The target was the DNA-binding protein HU-beta from Pseudomonadota.

Target sequence: MTKQELMERITETMKIRYERAVSKVDVAAFLESFGDVATTELRAGCEALLPGLGKLAVKQTQPRLGRNPKTGEALEIAGRRAPKFAASKLLKDALQ

Starting minibinder sequence: SSSEEKKAVLKELGDAVKDLEEATDEVNKRQDEAEAAALAAAEGEEPEGPEEPPITEDEILSMLDGPIKKLGEPSLLFLVLMSS

Backbone model:
């Protein structure tokens, strides 16, 4: 299914099921807003809720011990920002 | 037909979730590479080729932006279909 076919089915479903005429321009605006809001929440250090799908976050990891490759001595490796997606039960059940 | 629509949307969701997971894996891979370069620099070695800077938060979010937007279309249709 192509991106255009998905957008057409969204507009058709909104019209038929919810009696709401929406244009492809409106659907595109929703999708951009969805992405922009999710990104804004991640920049703020929050979790981005993806309704029906789950949560996306950028988590700060703990510093850990590594090894200096030349000496073998323990070396502290700084924590980093790691993205993680946690799927909702609804999505997991739908996908198996 | 509603069952067929749900199956098609679920396939698109699954593909988009895989793309999101691949983007998060790529972010982590680039952070691993930056970490290795920083270790080499700390030992006074010349890095091979151009030294890559540490990945920034802006770069992380830029790499996730595409996969997040790819999720939006099938997730919107999925939620609309499941809410009836």
């Amino acid at each position: 299914m192509t991106k255009q076919e998905l957008m057409e089915r969204i507009t058709e479903t909104m019209k038929i099921r919810y009696e709401r005429a929406v244009s492809k321009v409106d659907v595109a605006a929703f999708l951009e807003s969805f992405g922009d809001v999710a990104t804004t929440e991640l920049r703020a250090g929050c979790e981005a809720l993806l309704p029906g799908l789950g949560k996306l976050a950028v988590k700060q990891t703990q510093p850990r011990l590594g090894r200096n490759p030349k000496t073998g001595e323990a070396l502290e490796i700084a924590g980093r920002r790691a993205p993680k997606f946690a799927a909702s039960k609804l999505l997991k059940d739908a996908l198996q | 037909s509603s069952s067929e629509e749900k199956k098609a949307v679920l396939k698109e969701l699954g593909d988009a979730v895989k793309d999101l997971e691949e983007a998060t894996d790529e972010v982590n891979k680039r952070q691993d590479e930056a970490e290795a370069a920083a270790l080499a620099a700390a030992e006074g070695e010349e890095p091979e080729g151009p030294e890559e800077p540490p990945i920034t938060e802006d770069e992380i979010l830029s790499m996730l932006d595409g996969p997040i937007k790819k999720l939006g279309e099938p997730s919107l249709l999925f939620l609309v279909l499941m809410s009836s």

Every structure and change in binding described here was predicted by computer, and none was measured in the lab.

The first design made the binder substitution p.Ser83Leu, which was expected to leave binding about the same. It put a hydrophobic side chain in place of a small polar one in the binder's C-terminal tail. Neither version could be placed on the target with confidence, so the starting sequence remained the working design.

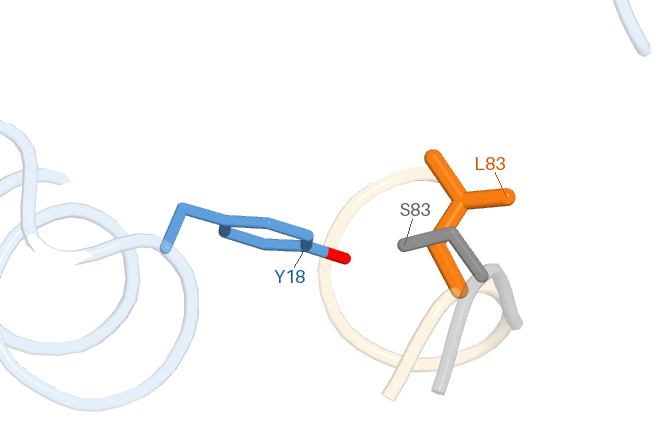
The p.Ser83Leu substitution near target Tyr18, with the old side chain in gray, the new one in orange and the target in blue. Here and below, any dashes link polar atoms that lie close in one sampled model; the description keeps to bonds found in a majority of the models.

Combining p.Glu43Ala + p.Glu57Asp + p.Val80Lys was expected to make little difference. These removed a charge from the binder's first helix, and shortened an acid and added a positive charge in its second. The binding mode stayed uncertain, and none was kept.

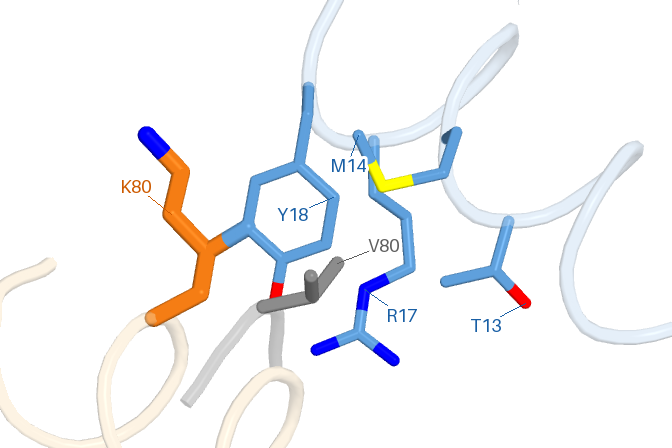
The p.Val80Lys substitution with target Thr13, Met14, Arg17 and Tyr18.

With p.Ser84Asp, the expected effect was again neutral. The binder's last residue gained a negatively charged side chain, but no reliable arrangement emerged in which to judge a possible charge pair.

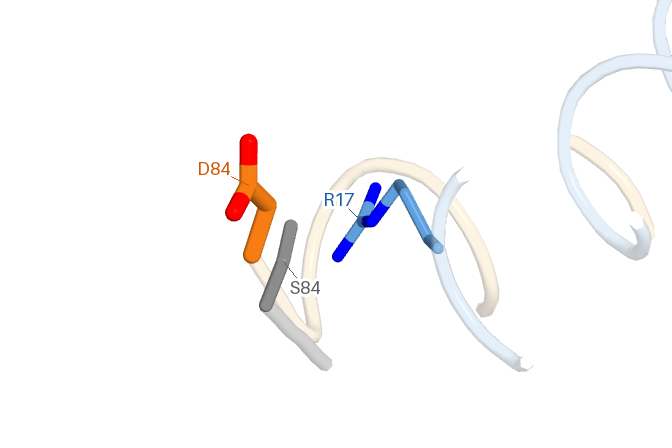
The p.Ser84Asp substitution beside target Arg17.

The substitution p.Glu5Ser was expected neither to help nor to hurt. It replaced a long acid near the start of the first helix with a small, uncharged residue. Docking remained uncertain, and the working design stood.

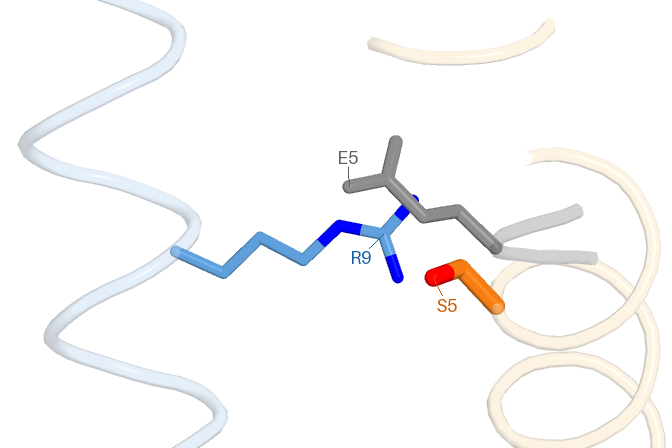
The p.Glu5Ser substitution beside target Arg9.

A design carrying p.Leu10Ile + p.Leu64His + p.Lys69Ile was expected to hurt binding and was dropped. It changed the branching of a side chain in the first helix, while in the second it made one position more polar and stripped the charge from another. No dependable contacts were available to explain the decline or assign it to one substitution.

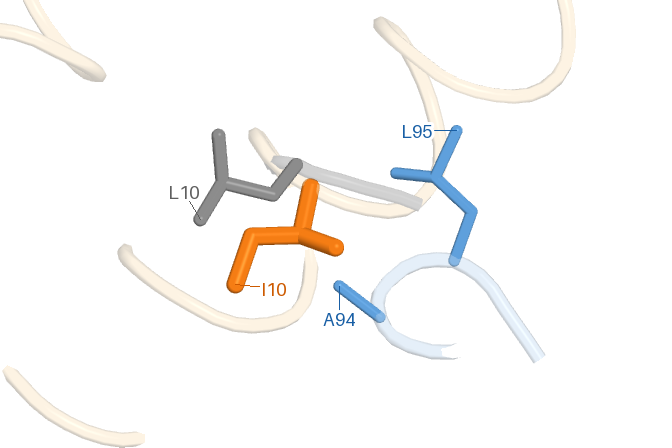
The p.Leu10Ile substitution near target Ala94 and Leu95, with the old binder overlaid on the new pose.

On its own, p.Leu64Pro was expected to hurt as well. There was still no trustworthy interface to inspect. Proline lacks the backbone NH that a helix needs for hydrogen bonding, so it may have disrupted the second helix. Binder Leu64 stayed.

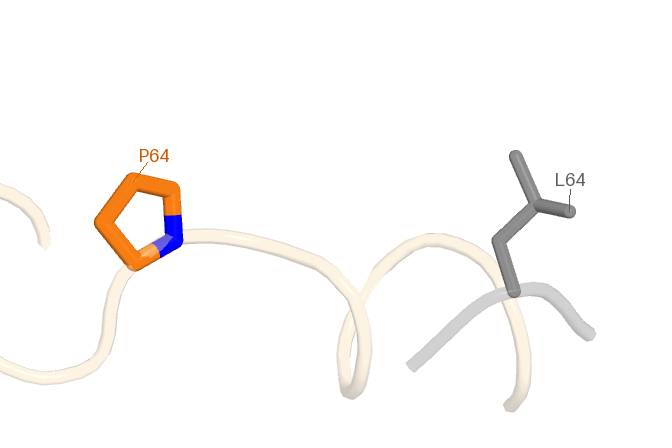
The p.Leu64Pro substitution, with the old binder overlaid on the new pose and no target residue close enough to draw.

Next came p.Leu81Ala, with no real change expected. Trimming this hydrophobic side chain near the end of the second helix left the binder's placement unresolved, and it was not carried forward.

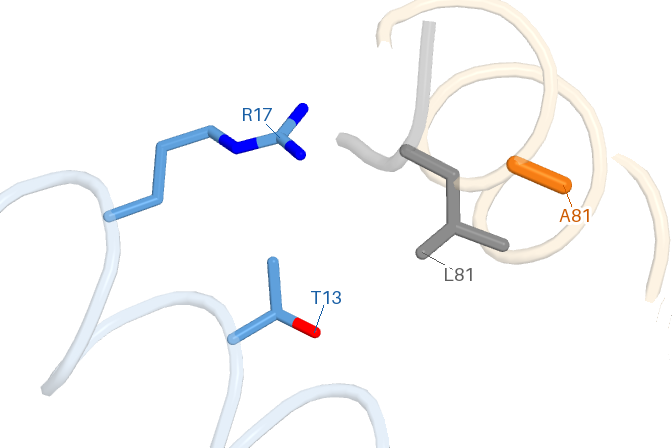
The p.Leu81Ala substitution with target Thr13 and Arg17.

For p.Glu45Gln, expected binding stayed roughly level. The amide preserved the side chain's size while removing a charge from the loop between the binder's helices. The starting sequence, still without a clear binding mode, remained the working design.

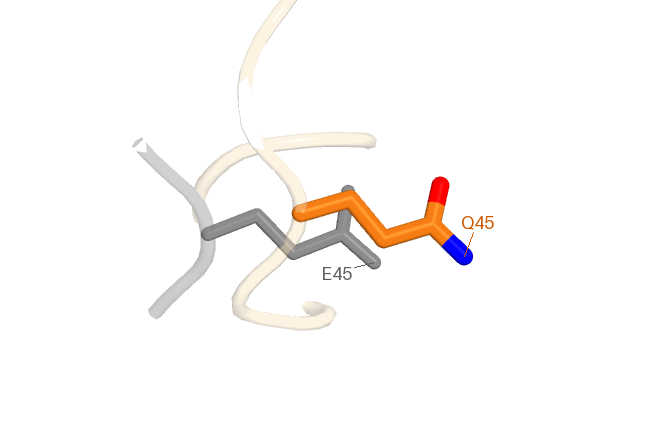
The p.Glu45Gln substitution, with the old binder overlaid on the new pose and no target residue close enough to draw.

The substitution p.Thr24Val was expected to help. The binder now settled into a confident position, with Val24 of its first helix packed against Pro83 in a target strand. Valine has nearly the shape of threonine, with a methyl in place of the hydroxyl. That probably suited the nonpolar proline ring, which offers a hydroxyl no hydrogen-bonding partner. This became the working design.

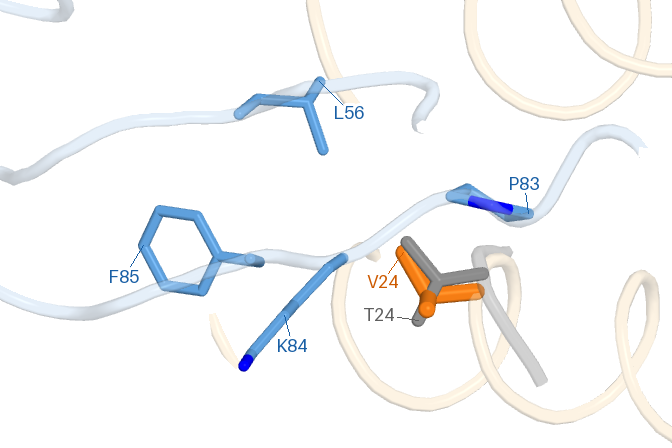
The p.Thr24Val substitution with target Leu56, Pro83, Lys84 and Phe85.

Reversing a loop charge with p.Glu45Lys was expected to have little effect. Binder Glu45 had formed a salt bridge with target Lys70, whereas the lysine found no lasting partner. The bridge apparently contributed little, perhaps because water competes well for charges between loops. Glu45 was retained.

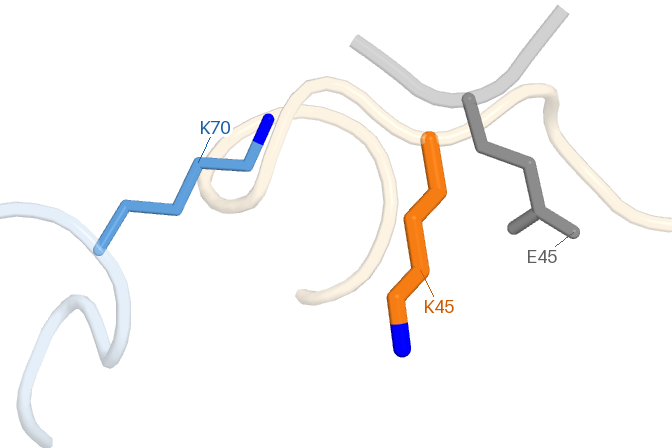
The p.Glu45Lys substitution beside target Lys70.

Together, p.Val17Ile + p.Leu64Phe + p.Leu77Asn were expected to hurt badly. Binder Val17 had rested on target Leu91, Leu64 had grazed target Leu42 and Pro83, and Leu77 had packed against target Leu6 and Ile10. Afterward, the binder could no longer be placed reliably. Crowding by the larger residues or a polar amide on a hydrophobic patch could have been responsible, but this rejected design did not separate those possibilities.

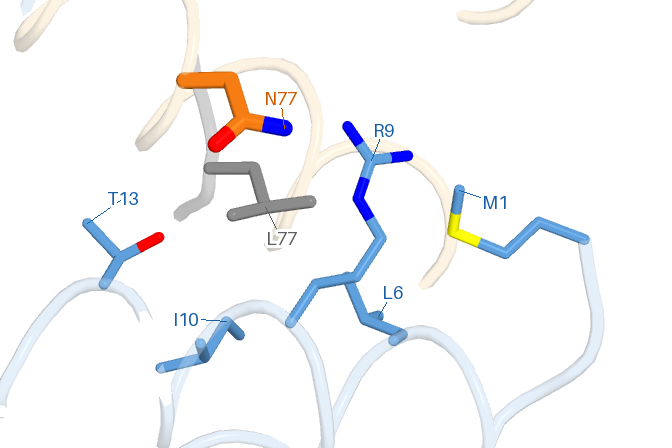
The p.Leu77Asn substitution with target Met1, Leu6, Arg9, Ile10 and Thr13.

The substitution p.Leu71Ile was expected to hurt. Leu71, in the binder's second helix, had only brushed target Phe34 and Leu50, yet its isomer left the docking uncertain. Isoleucine branches closer to the backbone and may have fitted this spot poorly. The working design was unchanged.

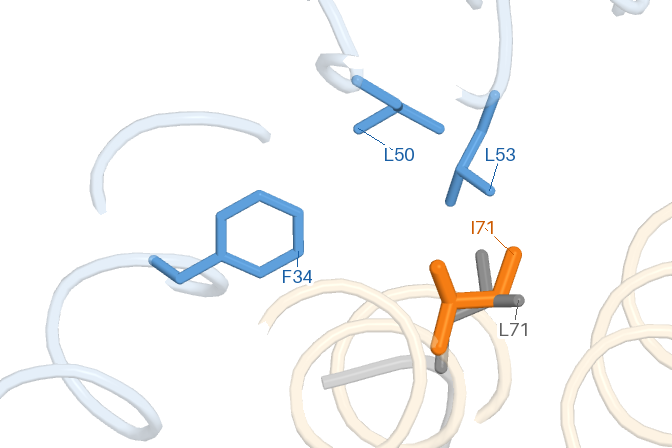
The p.Leu71Ile substitution with target Phe34, Leu50 and Leu53.

Little change was expected from p.Ser84Val. The binder's terminal serine had no stable contact, while valine lay against target Arg17, and binder Leu76 picked up packing with target Leu31. These additions brought no clear predicted benefit, possibly because a chain end is too mobile to anchor much. Ser84 stayed.

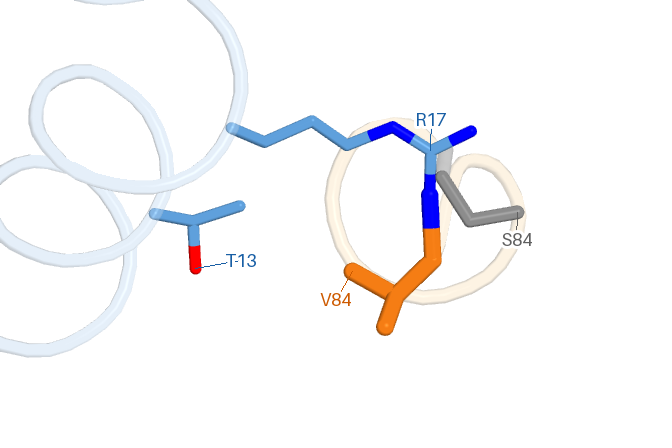
The p.Ser84Val substitution near target Thr13 and Arg17, with the old binder overlaid on the new pose.

Introducing p.Gly14Ile in the first helix was expected to hurt. Binder Gly14 had made slight contact with target Leu95, and with isoleucine the complex lost its well-defined arrangement. The helix may have passed too close to the target there to admit a branched side chain, so glycine was kept.

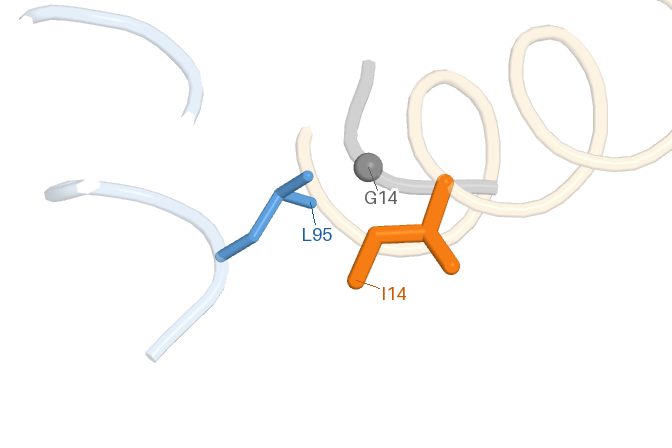
The p.Gly14Ile substitution beside target Leu95.

The expected result of p.Leu77Ala was about even. Alanine kept the contact with target Leu6 but no longer reached target Ile10. Binder Leu76 gained packing on target Leu31, and a backbone hydrogen bond to target Arg17 came from binder Ser83 instead of Val80. Neighbors may thus have compensated for the lost bulk, though the working design kept Leu77.

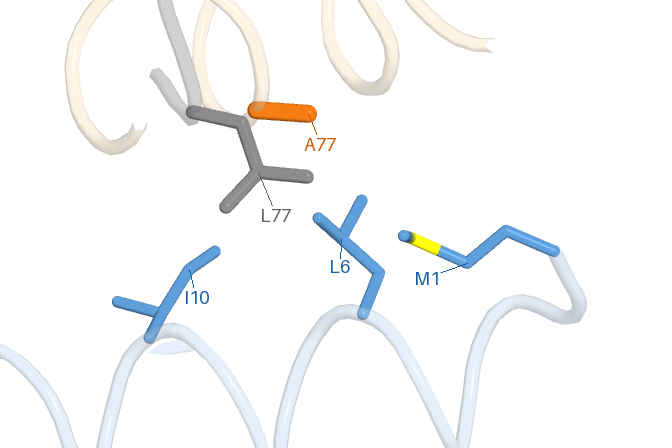
The p.Leu77Ala substitution with target Met1, Leu6 and Ile10.

With p.Leu71Ala, the change was expected to help. Where leucine had skimmed target Phe34 and Leu50, alanine lightly touched target Leu53. More happened elsewhere: binder Leu13 now packed on target Gly52, and binder Val17 on target Leu53 and Phe85. Meanwhile, binder Ser75 and Phe78 lost target Leu53, and Phe78 also lost target Ala94.

The smaller residue seemed to let the helices reseat, with the first taking over part of the hydrophobic surface. Limited room would also fit the earlier result with isoleucine. Ala71 joined Val24 in the working design.

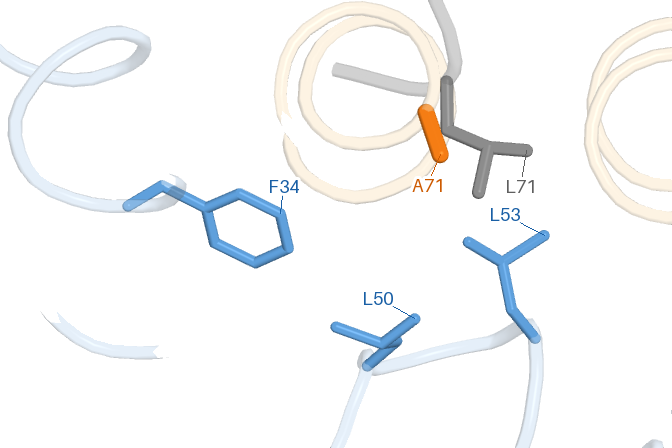
The p.Leu71Ala substitution with target Phe34, Leu50 and Leu53.

The combination p.Ile68His + p.Leu77Asp + p.Leu81Tyr was expected to hurt severely. In the binder's second helix, Ile68 had packed on target Leu56, and Leu77 on target Leu6, Arg9 and Ile10. Binder Leu81 had packed on target Thr13 and made a backbone hydrogen bond to target Arg17. No credible docking survived, and the design was discarded. Adding polar or charged groups to a hydrophobic face was a plausible cause, though no single substitution could be blamed.

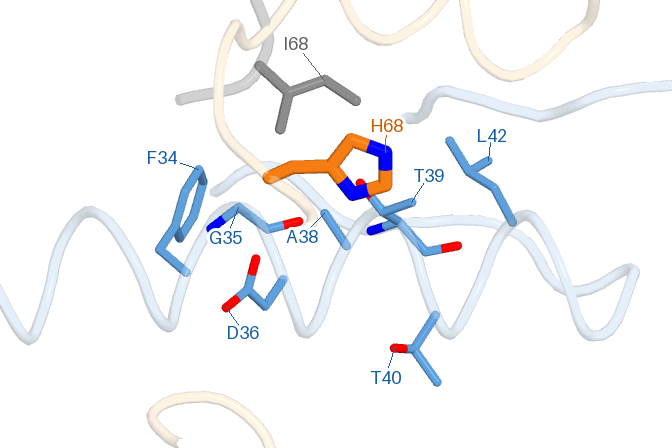
The p.Ile68His substitution near target Phe34, Gly35, Ala38, Thr39 and Leu42, with the variant overlaid on the earlier design's pose.

Making p.Glu12Phe + p.Val17Ala + p.Glu57Asp was expected to help, and all three entered the working design. Binder Glu12 had grazed target Met1, and phenylalanine instead grazed target Leu6. Binder Ala17 held on to target Phe85 but gave up valine's contacts with target Leu53 and Leu91. Binder Asp57 preserved the salt bridge to target Arg81 and also packed against it.

Elsewhere, binder Ser75 gained target Phe34 and binder Val80 gained target Met14. Binder Leu13 lost target Leu91, while binder Lys69 lost its packing on target Gly35 and its salt bridge to target Asp36. Less bulk at position 17 may have allowed a closer fit, but the gain could only be credited to the set.

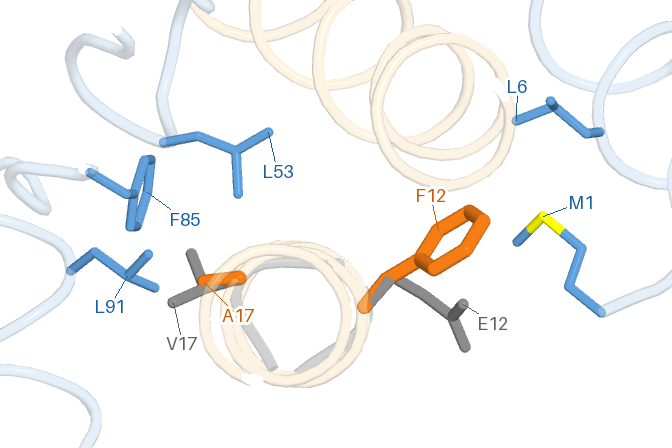
The p.Val17Ala and p.Glu12Phe substitutions with target Met1, Leu6, Leu53, Phe85 and Leu91.

Lengthening an acid in the first helix with p.Asp32Glu was expected to leave binding much as it was. Binder Asp32 had formed a salt bridge with target Arg80, which glutamate only brushed. This bridge, too, appeared dispensable, and the substitution was not adopted.

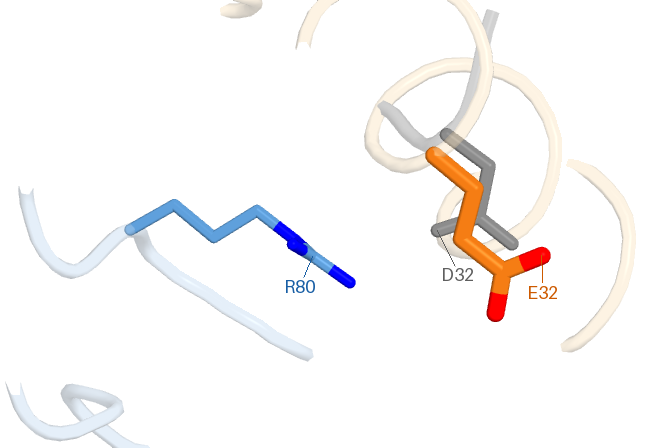
The p.Asp32Glu substitution beside target Arg80.

The best design overall carried p.Glu12Phe + p.Val17Ala + p.Thr24Val + p.Glu57Asp + p.Leu71Ala. It had a confidently modelled interface and was expected to bind far better than the starting sequence.

Final sequence: SSSEEKKAVLKFLGDAAKDLEEAVDEVNKRQDEAEAAALAAAEGEEPEGPEEPPITDDEILSMLDGPIKKAGEPSLLFLVLMSS

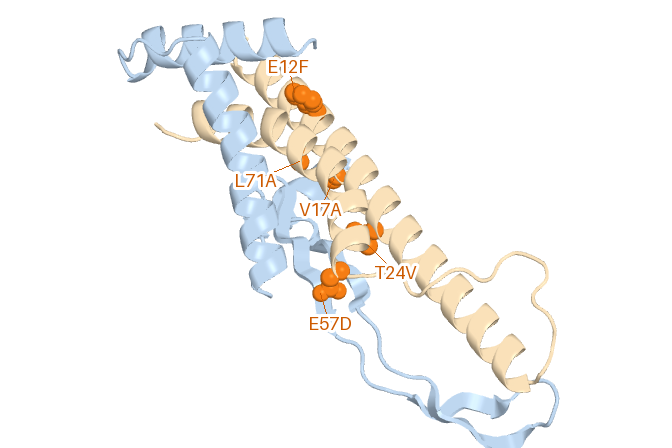
The final complex, with the target in pale blue, the binder in pale orange and the side chains that differ from the start as orange spheres.

For this target, the predictions favored a binder that covered a long hydrophobic surface with modestly sized nonpolar side chains. On the first helix, Val24 and Val27 covered target Pro83, Ala17 and Leu20 met target Phe85, and Leu13 lay on target Gly52 and Leu53. On the second, Leu61 met target Leu42, and Ile68 met target Leu56. Binder Leu76, Leu77, Val80 and Leu81 covered the target's N-terminal helices, including Leu6, Ile10, Thr13, Met14, Phe30 and Leu31, while binder Phe78 and Leu79 rested on target Pro51. Many of these positions were never varied alone. The clearest preferences were for valine over threonine at binder position 24, alanine at 71 and glycine over isoleucine at 14.

Around this core, the modelled complex paired binder acids Asp32, Glu35, Glu45, Asp57 and Asp58 with target Arg80, Arg64, Lys70, Arg81 and Arg43, respectively, although the bridges from positions 32 and 45 could each be lost at little predicted cost. The predictions argued against isoleucine at binder positions 14 and 71 and proline at 64. Less certainly, since the evidence came from combined substitutions, they also disfavored polar or charged residues at 68 and 77, where the binder faced the target's hydrophobic side chains.